# Substitutions in a minibinder against a bacterial cupin domain-containing protein

A valine on one strand of the target, a bacterial cupin domain-containing protein, lies beneath the fourth helix of a 73-residue minibinder. All structures and binding outcomes here are predictions, with no experimental measurements behind them.

Target sequence: MRRPGRHESRPCSPSLSTRKIARPTARGSSAMTKMQTKAPAKAKPSAKSKAKAPTYAIETRKTAPQIKGRRAFFKYQDLGVEAASGGAMRAIVTSATKGMSKETGWHYHVCESQFLYMIKGWVDLEMADGTRHRVKAGQTMFIPGGLPHNEIATSDVFELIEVCVPSNMGTVPCDPPAGR

Starting binder: MMTFEEFKAEVKRLLELNAKRGPGDGEQNLELFEEHMTDEDMKYYYDEYLASGNLIRTVAAIFQELSYLRRAQ

Co-folded model of the target and the binder:
Amino acid sequence: MRRPGRHESRPCSPSLSTRKIARPTARGSSAMTKMQTKAPAKAKPSAKSKAKAPTYAIETRKTAPQIKGRRAFFKYQDLGVEAASGGAMRAIVTSATKGMSKETGWHYHVCESQFLYMIKGWVDLEMADGTRHRVKAGQTMFIPGGLPHNEIATSDVFELIEVCVPSNMGTVPCDPPAGR
Amino acid sequence: MMTFEEFKAEVKRLLELNAKRGPGDGEQNLELFEEHMTDEDMKYYYDEYLASGNLIRTVAAIFQELSYLRRAQ
Repeated sequence: MRRPGRHESRPCSPSLSTRKIARPTARGSSAMTKMQTKAPAKAKPSAKSKAKAPTYAIETRKTAPQIKGRRAFFKYQDLGVEAASGGAMRAIVTSATKGMSKETGWHYHVCESQFLYMIKGWVDLEMADGTRHRVKAGQTMFIPGGLPHNEIATSDVFELIEVCVPSNMGTVPCDPPAGR
Repeated sequence: MMTFEEFKAEVKRLLELNAKRGPGDGEQNLELFEEHMTDEDMKYYYDEYLASGNLIRTVAAIFQELSYLRRAQ
């Protein structure tokens, strides 16, 4: 049997805490565990207090720094947009020299929006409405968050710019749409 | 509509699926979520989910918050 309420631990749910986080490696304002932003009961989390004011970025597509990505057979290069926008947007160059060895499988993105501009080569996509599309050099594609799609094939050599809003885009596998 | 407990479980499930896609931002999103997102934070996003009816856009807003946490230090 539990003690009555007591608990003492508090109803303010935990919150309490302090690690408020000033840096990914740091605890942030930890000593003051009660470091939550002082706002009404429906306050947002406090992390935005560290976002920098937006600025601009200029990059050269072919020499932009390489970053990690999800697929080993592709290369990904950072265009400086995530840092300049304070996390509101990310733009990367995705490229390959041997294409895609198998389709990606059905998935959707956790984001508001994804936008692509094909610079070289092509990508074949199957969309939730059952249609297939080849997006070729010079073409663009917009994909809203939550919309199932499947990259079926690519040219061996391709290059595209991908823009994601916000910058931290998730990718979630899913079953093919009903009736497929 | 989900209950609050179902919402929290679904958000965690999406984070776990995203992390399984290999090393990278997905694992970091899950770690930051587990370290920093309290029930009070999740209640804020749950209320936004109830108001909009759009789970994925709400989860995207959570991912944006995790990005701010990563950049904060």

That valine, target V110, meets binder V59, A60 and F63. On helix 1, binder L14 and L17 rest against target V172.

## Step 1: Q64N

Variant Q64N matches the starting design in predicted affinity. The shorter amide on helix 4 still reaches target P166, although the binder shifts and loses contact with target A47 and K50. The substitution is not kept.

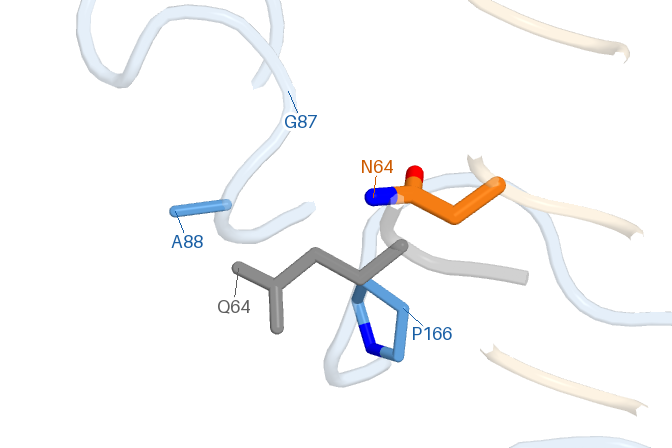
Q64N, with the old side chain gray, the new one orange, and target G87, A88 and P166 blue. Dashes in these pictures mark polar contacts in a single prediction; a bond that most other predictions lack is treated as absent in the text.

## Step 2: F63I

With F63I, the binder likely ranks alongside the start, which remains the best design so far. On helix 4, phenylalanine covers target V110, N168 and G170 and makes a backbone hydrogen bond to N168. Isoleucine lacks that bond but settles against target P166 and N168, which may compensate.

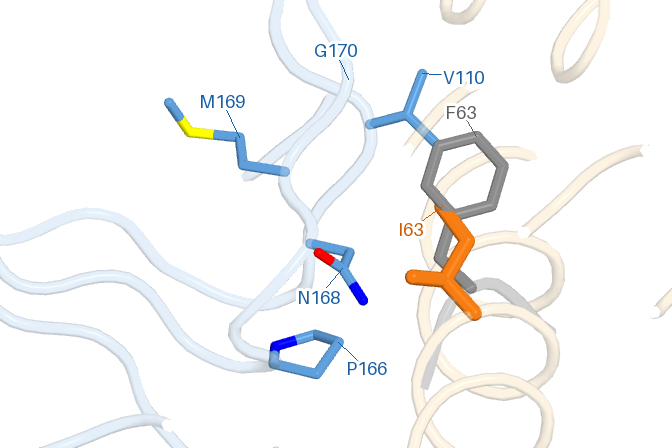
F63I beside target V110, P166, N168 and G170.

## Step 3: L17R and N18Y

Predicted affinity for the L17R and N18Y variant goes down. Originally, these helix 1 residues contact target V172 and G170, and N18 hydrogen-bonds to the backbone of target T171. The variant cannot be placed reliably, so its contacts offer no explanation. Both substitutions are dropped.

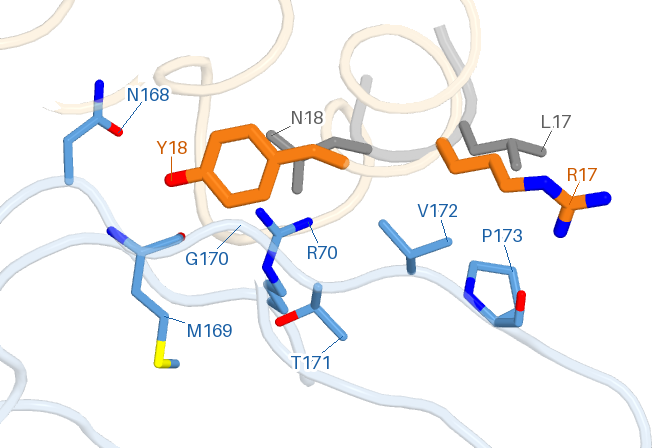
L17R and N18Y overlaid on the earlier pose, near target G170, T171 and V172.

## Step 4: I56V, R70M and Q73V

According to the prediction, I56V, R70M and Q73V make the binder no better or worse at holding the target. On helix 4, V56 preserves the packing against target Y108, G145 and G146, while position 70 only grazes the target. Neither terminal residue makes a lasting contact. Nothing is carried forward.

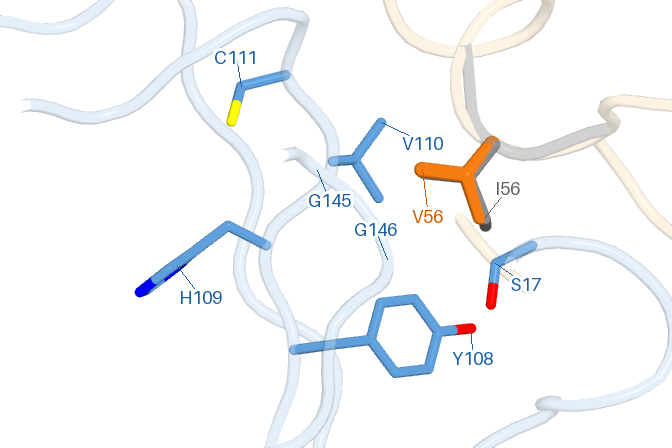
I56V beside target Y108, G145 and G146.

## Step 5: G22Q

Variant G22Q has higher predicted affinity than the start and becomes the best design so far. The loop glycine has no stable contact, whereas glutamine lies against target R70 and T171 and hydrogen-bonds to the T171 backbone. An amide long enough to reach this strand plausibly adds an anchor, though the pose also shifts.

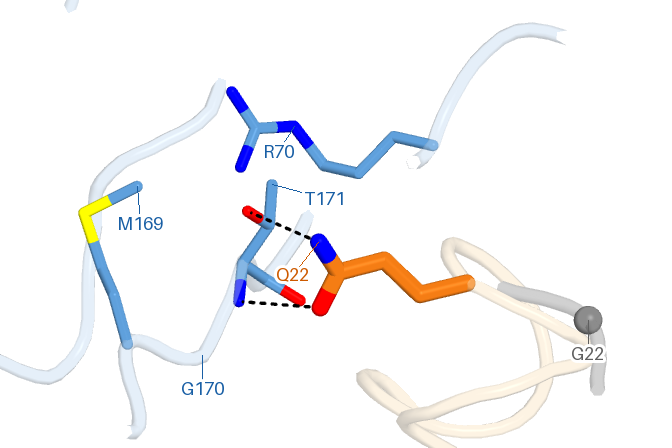
G22Q beside target R70 and T171.

## Step 6: R71L

With R71L, the binder likely ranks above the best design so far, and the substitution is kept. Arginine, late in helix 4, only brushes target E82 and G87. Leucine sits against target E82 and G86, suggesting that close packing serves better than a loosely placed charge.

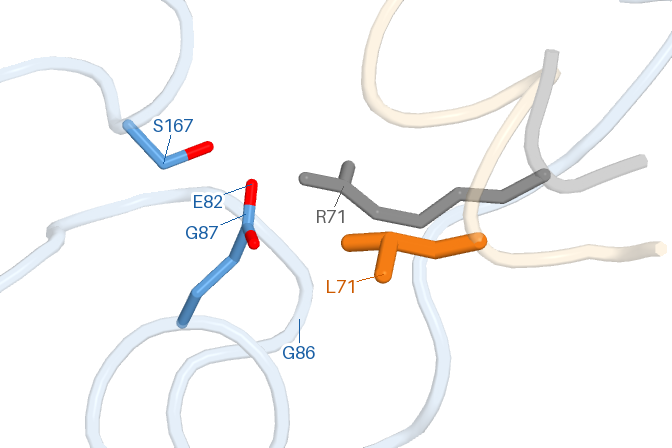
R71L beside target E82, G86 and G87.

## Step 7: D41E and F63Q

Predicted affinity for the D41E and F63Q variant falls sharply, and the pair is dropped. On helix 3, D41E trades salt bridges with target K44 and K48 for contact with target P45. Q63 gives up the ring's packing and only skims target N168. Either loss could contribute.

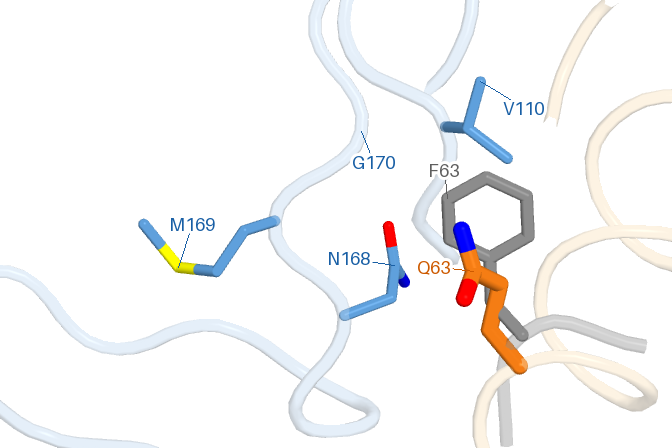
F63Q beside target V110, N168, M169 and G170.

## Step 8: Y44D, I56V and Y68L

According to the prediction, Y44D, I56V and Y68L make the binder worse at holding the target. On helix 3, position 44 leaves target K42, K44 and P45 for a salt bridge with target R19. On helix 4, position 68 leaves target K50, A51 and G86 for S17. V56 keeps its partners, so the lost tyrosines are likelier causes, though neither is isolated. None is kept.

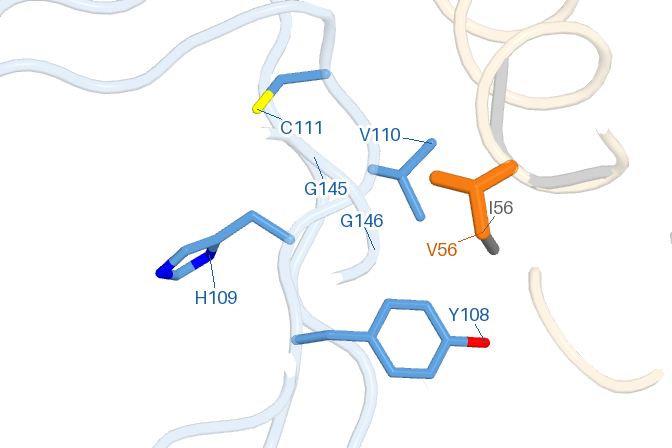
I56V beside target Y108, V110 and G146.

## Step 9: Q22Y and Y68Q

The variant with Q22Y and Y68Q has far lower predicted affinity than the best design so far and is set aside. Y22 still meets target R70 and T171 but lacks the hydrogen bond to the T171 backbone. Q68 retains only a faint contact with target G86. The two effects cannot be separated here.

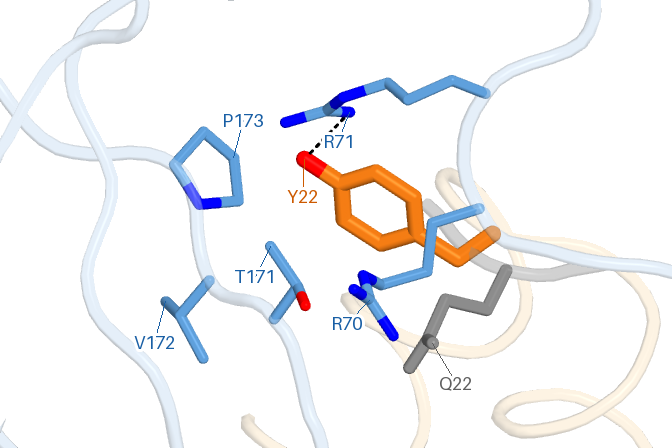
Q22Y beside target R70, R71 and T171.

## Step 10: Y44M and F63H

With Y44M and F63H, the binder likely ranks far below the best design so far, and neither is retained. M44 holds only target K44. H63 keeps target V110 and adds a hydrogen bond to the backbone of target N168, but loses G170. Reduced packing and a more polar ring may outweigh the added bond.

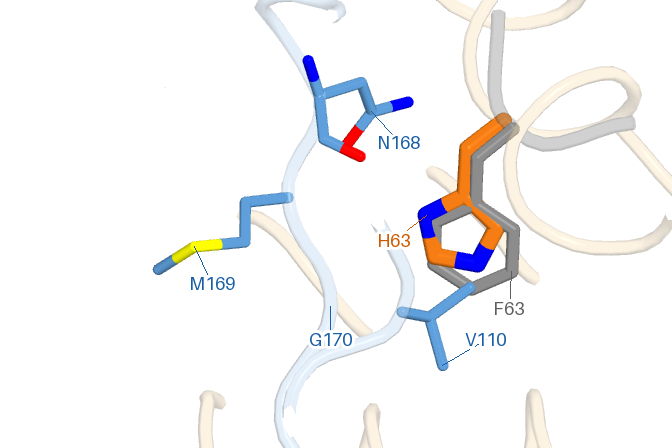
F63H beside target V110, N168 and G170.

## Step 11: F63Q

Predicted affinity for F63Q alone drops steeply, and it is discarded. Contact with target V110, N168 and G170 becomes marginal, and the backbone hydrogen bond to N168 disappears. This substitution could therefore account for step 7. Since isoleucine is tolerated in the starting design, the position appears to need hydrophobic bulk more than aromaticity.

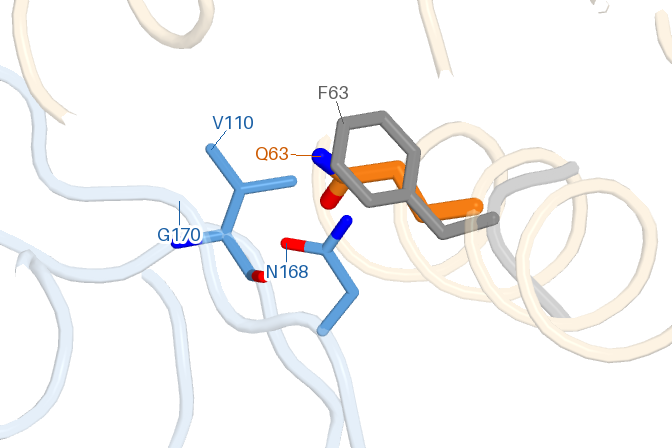
F63Q beside target V110, N168 and G170.

## Step 12: L69S

According to the prediction, L69S makes the binder much worse at holding the target, so leucine stays. On helix 4, it lies against target K48 and S49, while serine scarcely reaches S49. The small polar side chain probably leaves that surface uncovered. Helix 1 also loses hydrogen bonds to target T104 and T171.

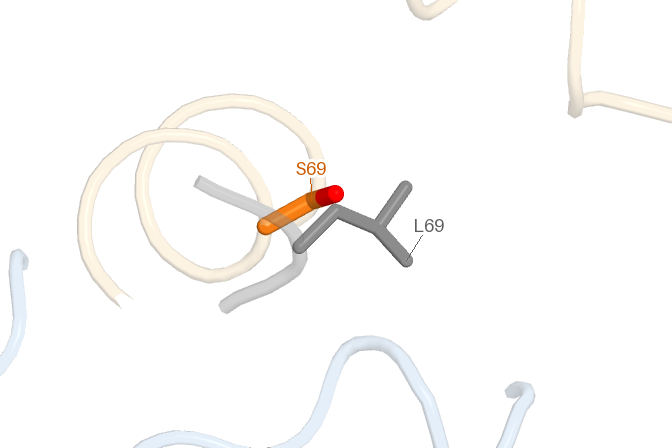
L69S, with no target residue near enough to be drawn.

## Step 13: R21A, S67G and Y68Q

The variant with R21A, S67G and Y68Q has far higher predicted affinity and becomes the best design so far. On helix 1, R21 hydrogen-bonds to target T104 and H107 but sits near the positive charge of target R71. Alanine instead fits against target T171 and P173. On helix 4, G67 loosens contact with target N168, and Q68 only grazes target S49, A51 and G86. Relief of repulsion is a plausible reason, but no variant tests R21A alone.

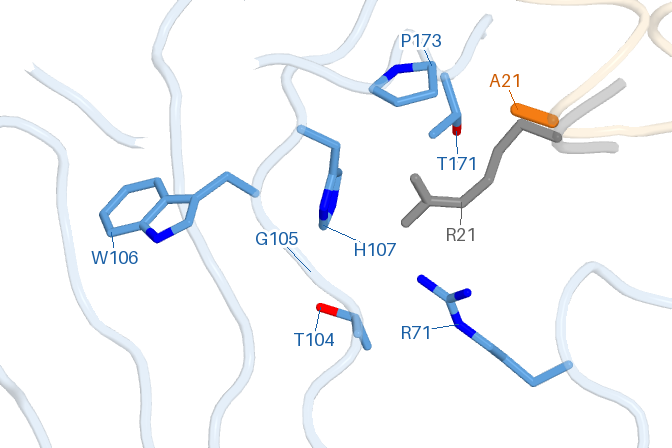
R21A beside target R71, H107, T171 and P173.

## Step 14: L71R

With L71R, the binder likely ranks level with the best design so far, and L71 is retained. Unlike the arginine replaced in step 6, this one packs against target E82, forms a salt bridge with it and hydrogen-bonds to the backbone of target G86. This closer fit may explain why it now equals leucine.

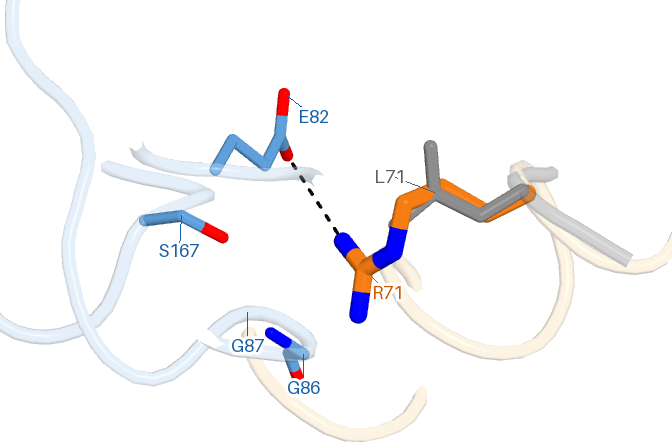
L71R beside target E82, G86 and G87.

## Step 15: L14I and Q64N

Predicted affinity for the L14I and Q64N variant goes up, and both are carried forward. I14 adds a light touch on target V110 to those on Y108 and V172, while N64 keeps target P166 as the pose shifts. These small differences do not clearly explain the gain. Q64N is neutral in step 1, but that background differs, so neither substitution takes sole credit.

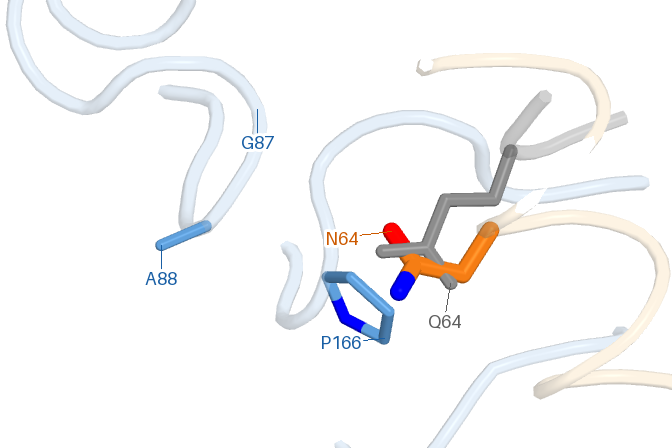
Q64N beside target G87, A88 and P166.

## Step 16: Y44L and R70K

According to the prediction, Y44L and R70K leave the binder's hold on the target about the same. Position 44 loses its contact with target A41, and binder position 70 exchanges a salt bridge with target E82 for a hydrogen bond to target N168. The changes may offset each other, and neither is kept.

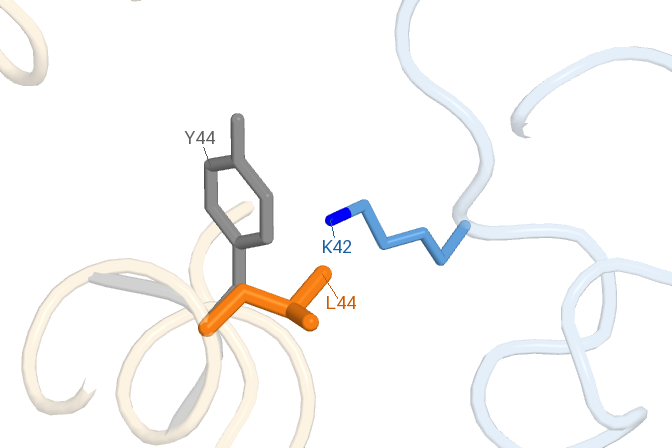
Y44L beside target K42.

## Step 17: D41E

Variant D41E matches the best design so far in predicted affinity and is not adopted. In this background D41 has no persistent contact, and thus no salt bridge to lose. The longer glutamate reaches target P45 without evident benefit.

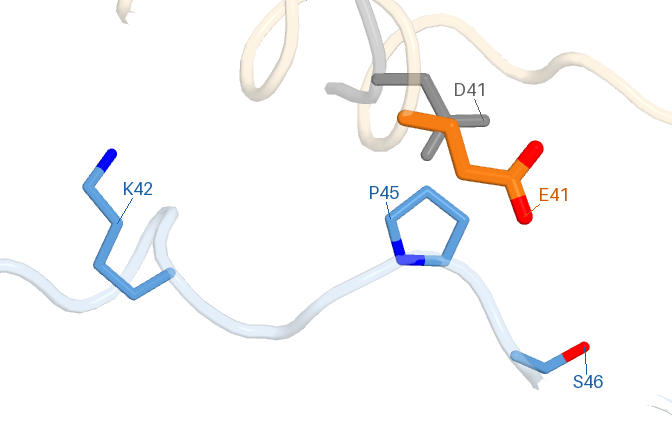
D41E beside target K42, P45 and S46.

## Step 18: L50Q

With L50Q, the binder likely ranks alongside the best design so far, which stays unchanged. The pose shifts, but neither side chain at this helix 3 position steadily engages the target, consistent with the neutral result.

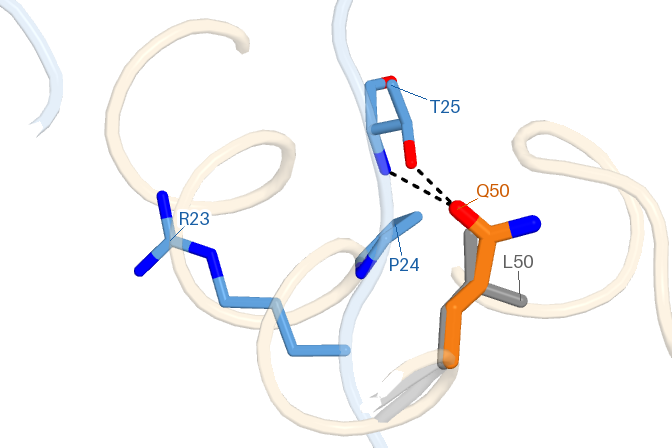
L50Q with target R23, P24 and T25.

## The resulting design

The best design overall comes from step 15 and is predicted to bind far better than the start, with a confidently modelled interface. It carries L14I, R21A, G22Q, Q64N, S67G, Y68Q and R71L.

Final binder: MMTFEEFKAEVKRILELNAKAQPGDGEQNLELFEEHMTDEDMKYYYDEYLASGNLIRTVAAIFNELGQLRLAQ

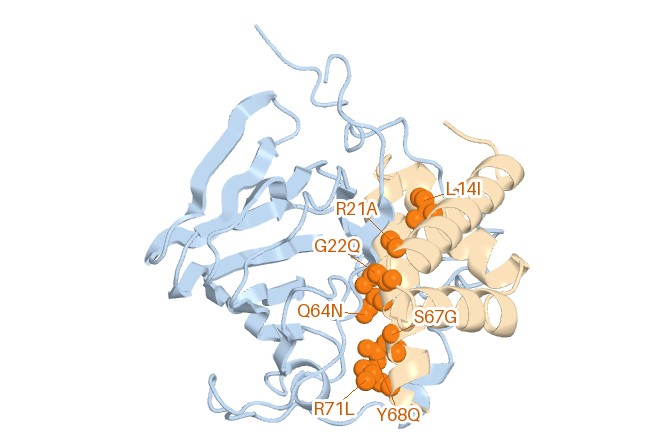
The final complex, with the target pale blue, the binder pale orange and side chains that differ from the start as orange spheres.

## What the target wants from a binder

The predictions favor a nonpolar face on helix 4, with binder V59, A60 and F63 over target V110, and isoleucine or valine at position 56 against target Y108. Position 63 appears to need a bulky hydrophobic residue, and leucine is strongly preferred to serine at 69. Position 71 suits a side chain that fits closely against target E82, either leucine or, in some backgrounds, arginine.

Along the target strand from T171 to P173, the favored arrangement has binder L17 against V172 and the amides N18 and Q22 hydrogen-bonded to the T171 backbone. A small, uncharged residue at binder position 21 may also help, although its support comes from a combined change.

The predictions argue most clearly against polar replacements at binder positions 63 and 69. More tentatively, they disfavor tyrosine in place of N18 or Q22, and a positive charge near target R71.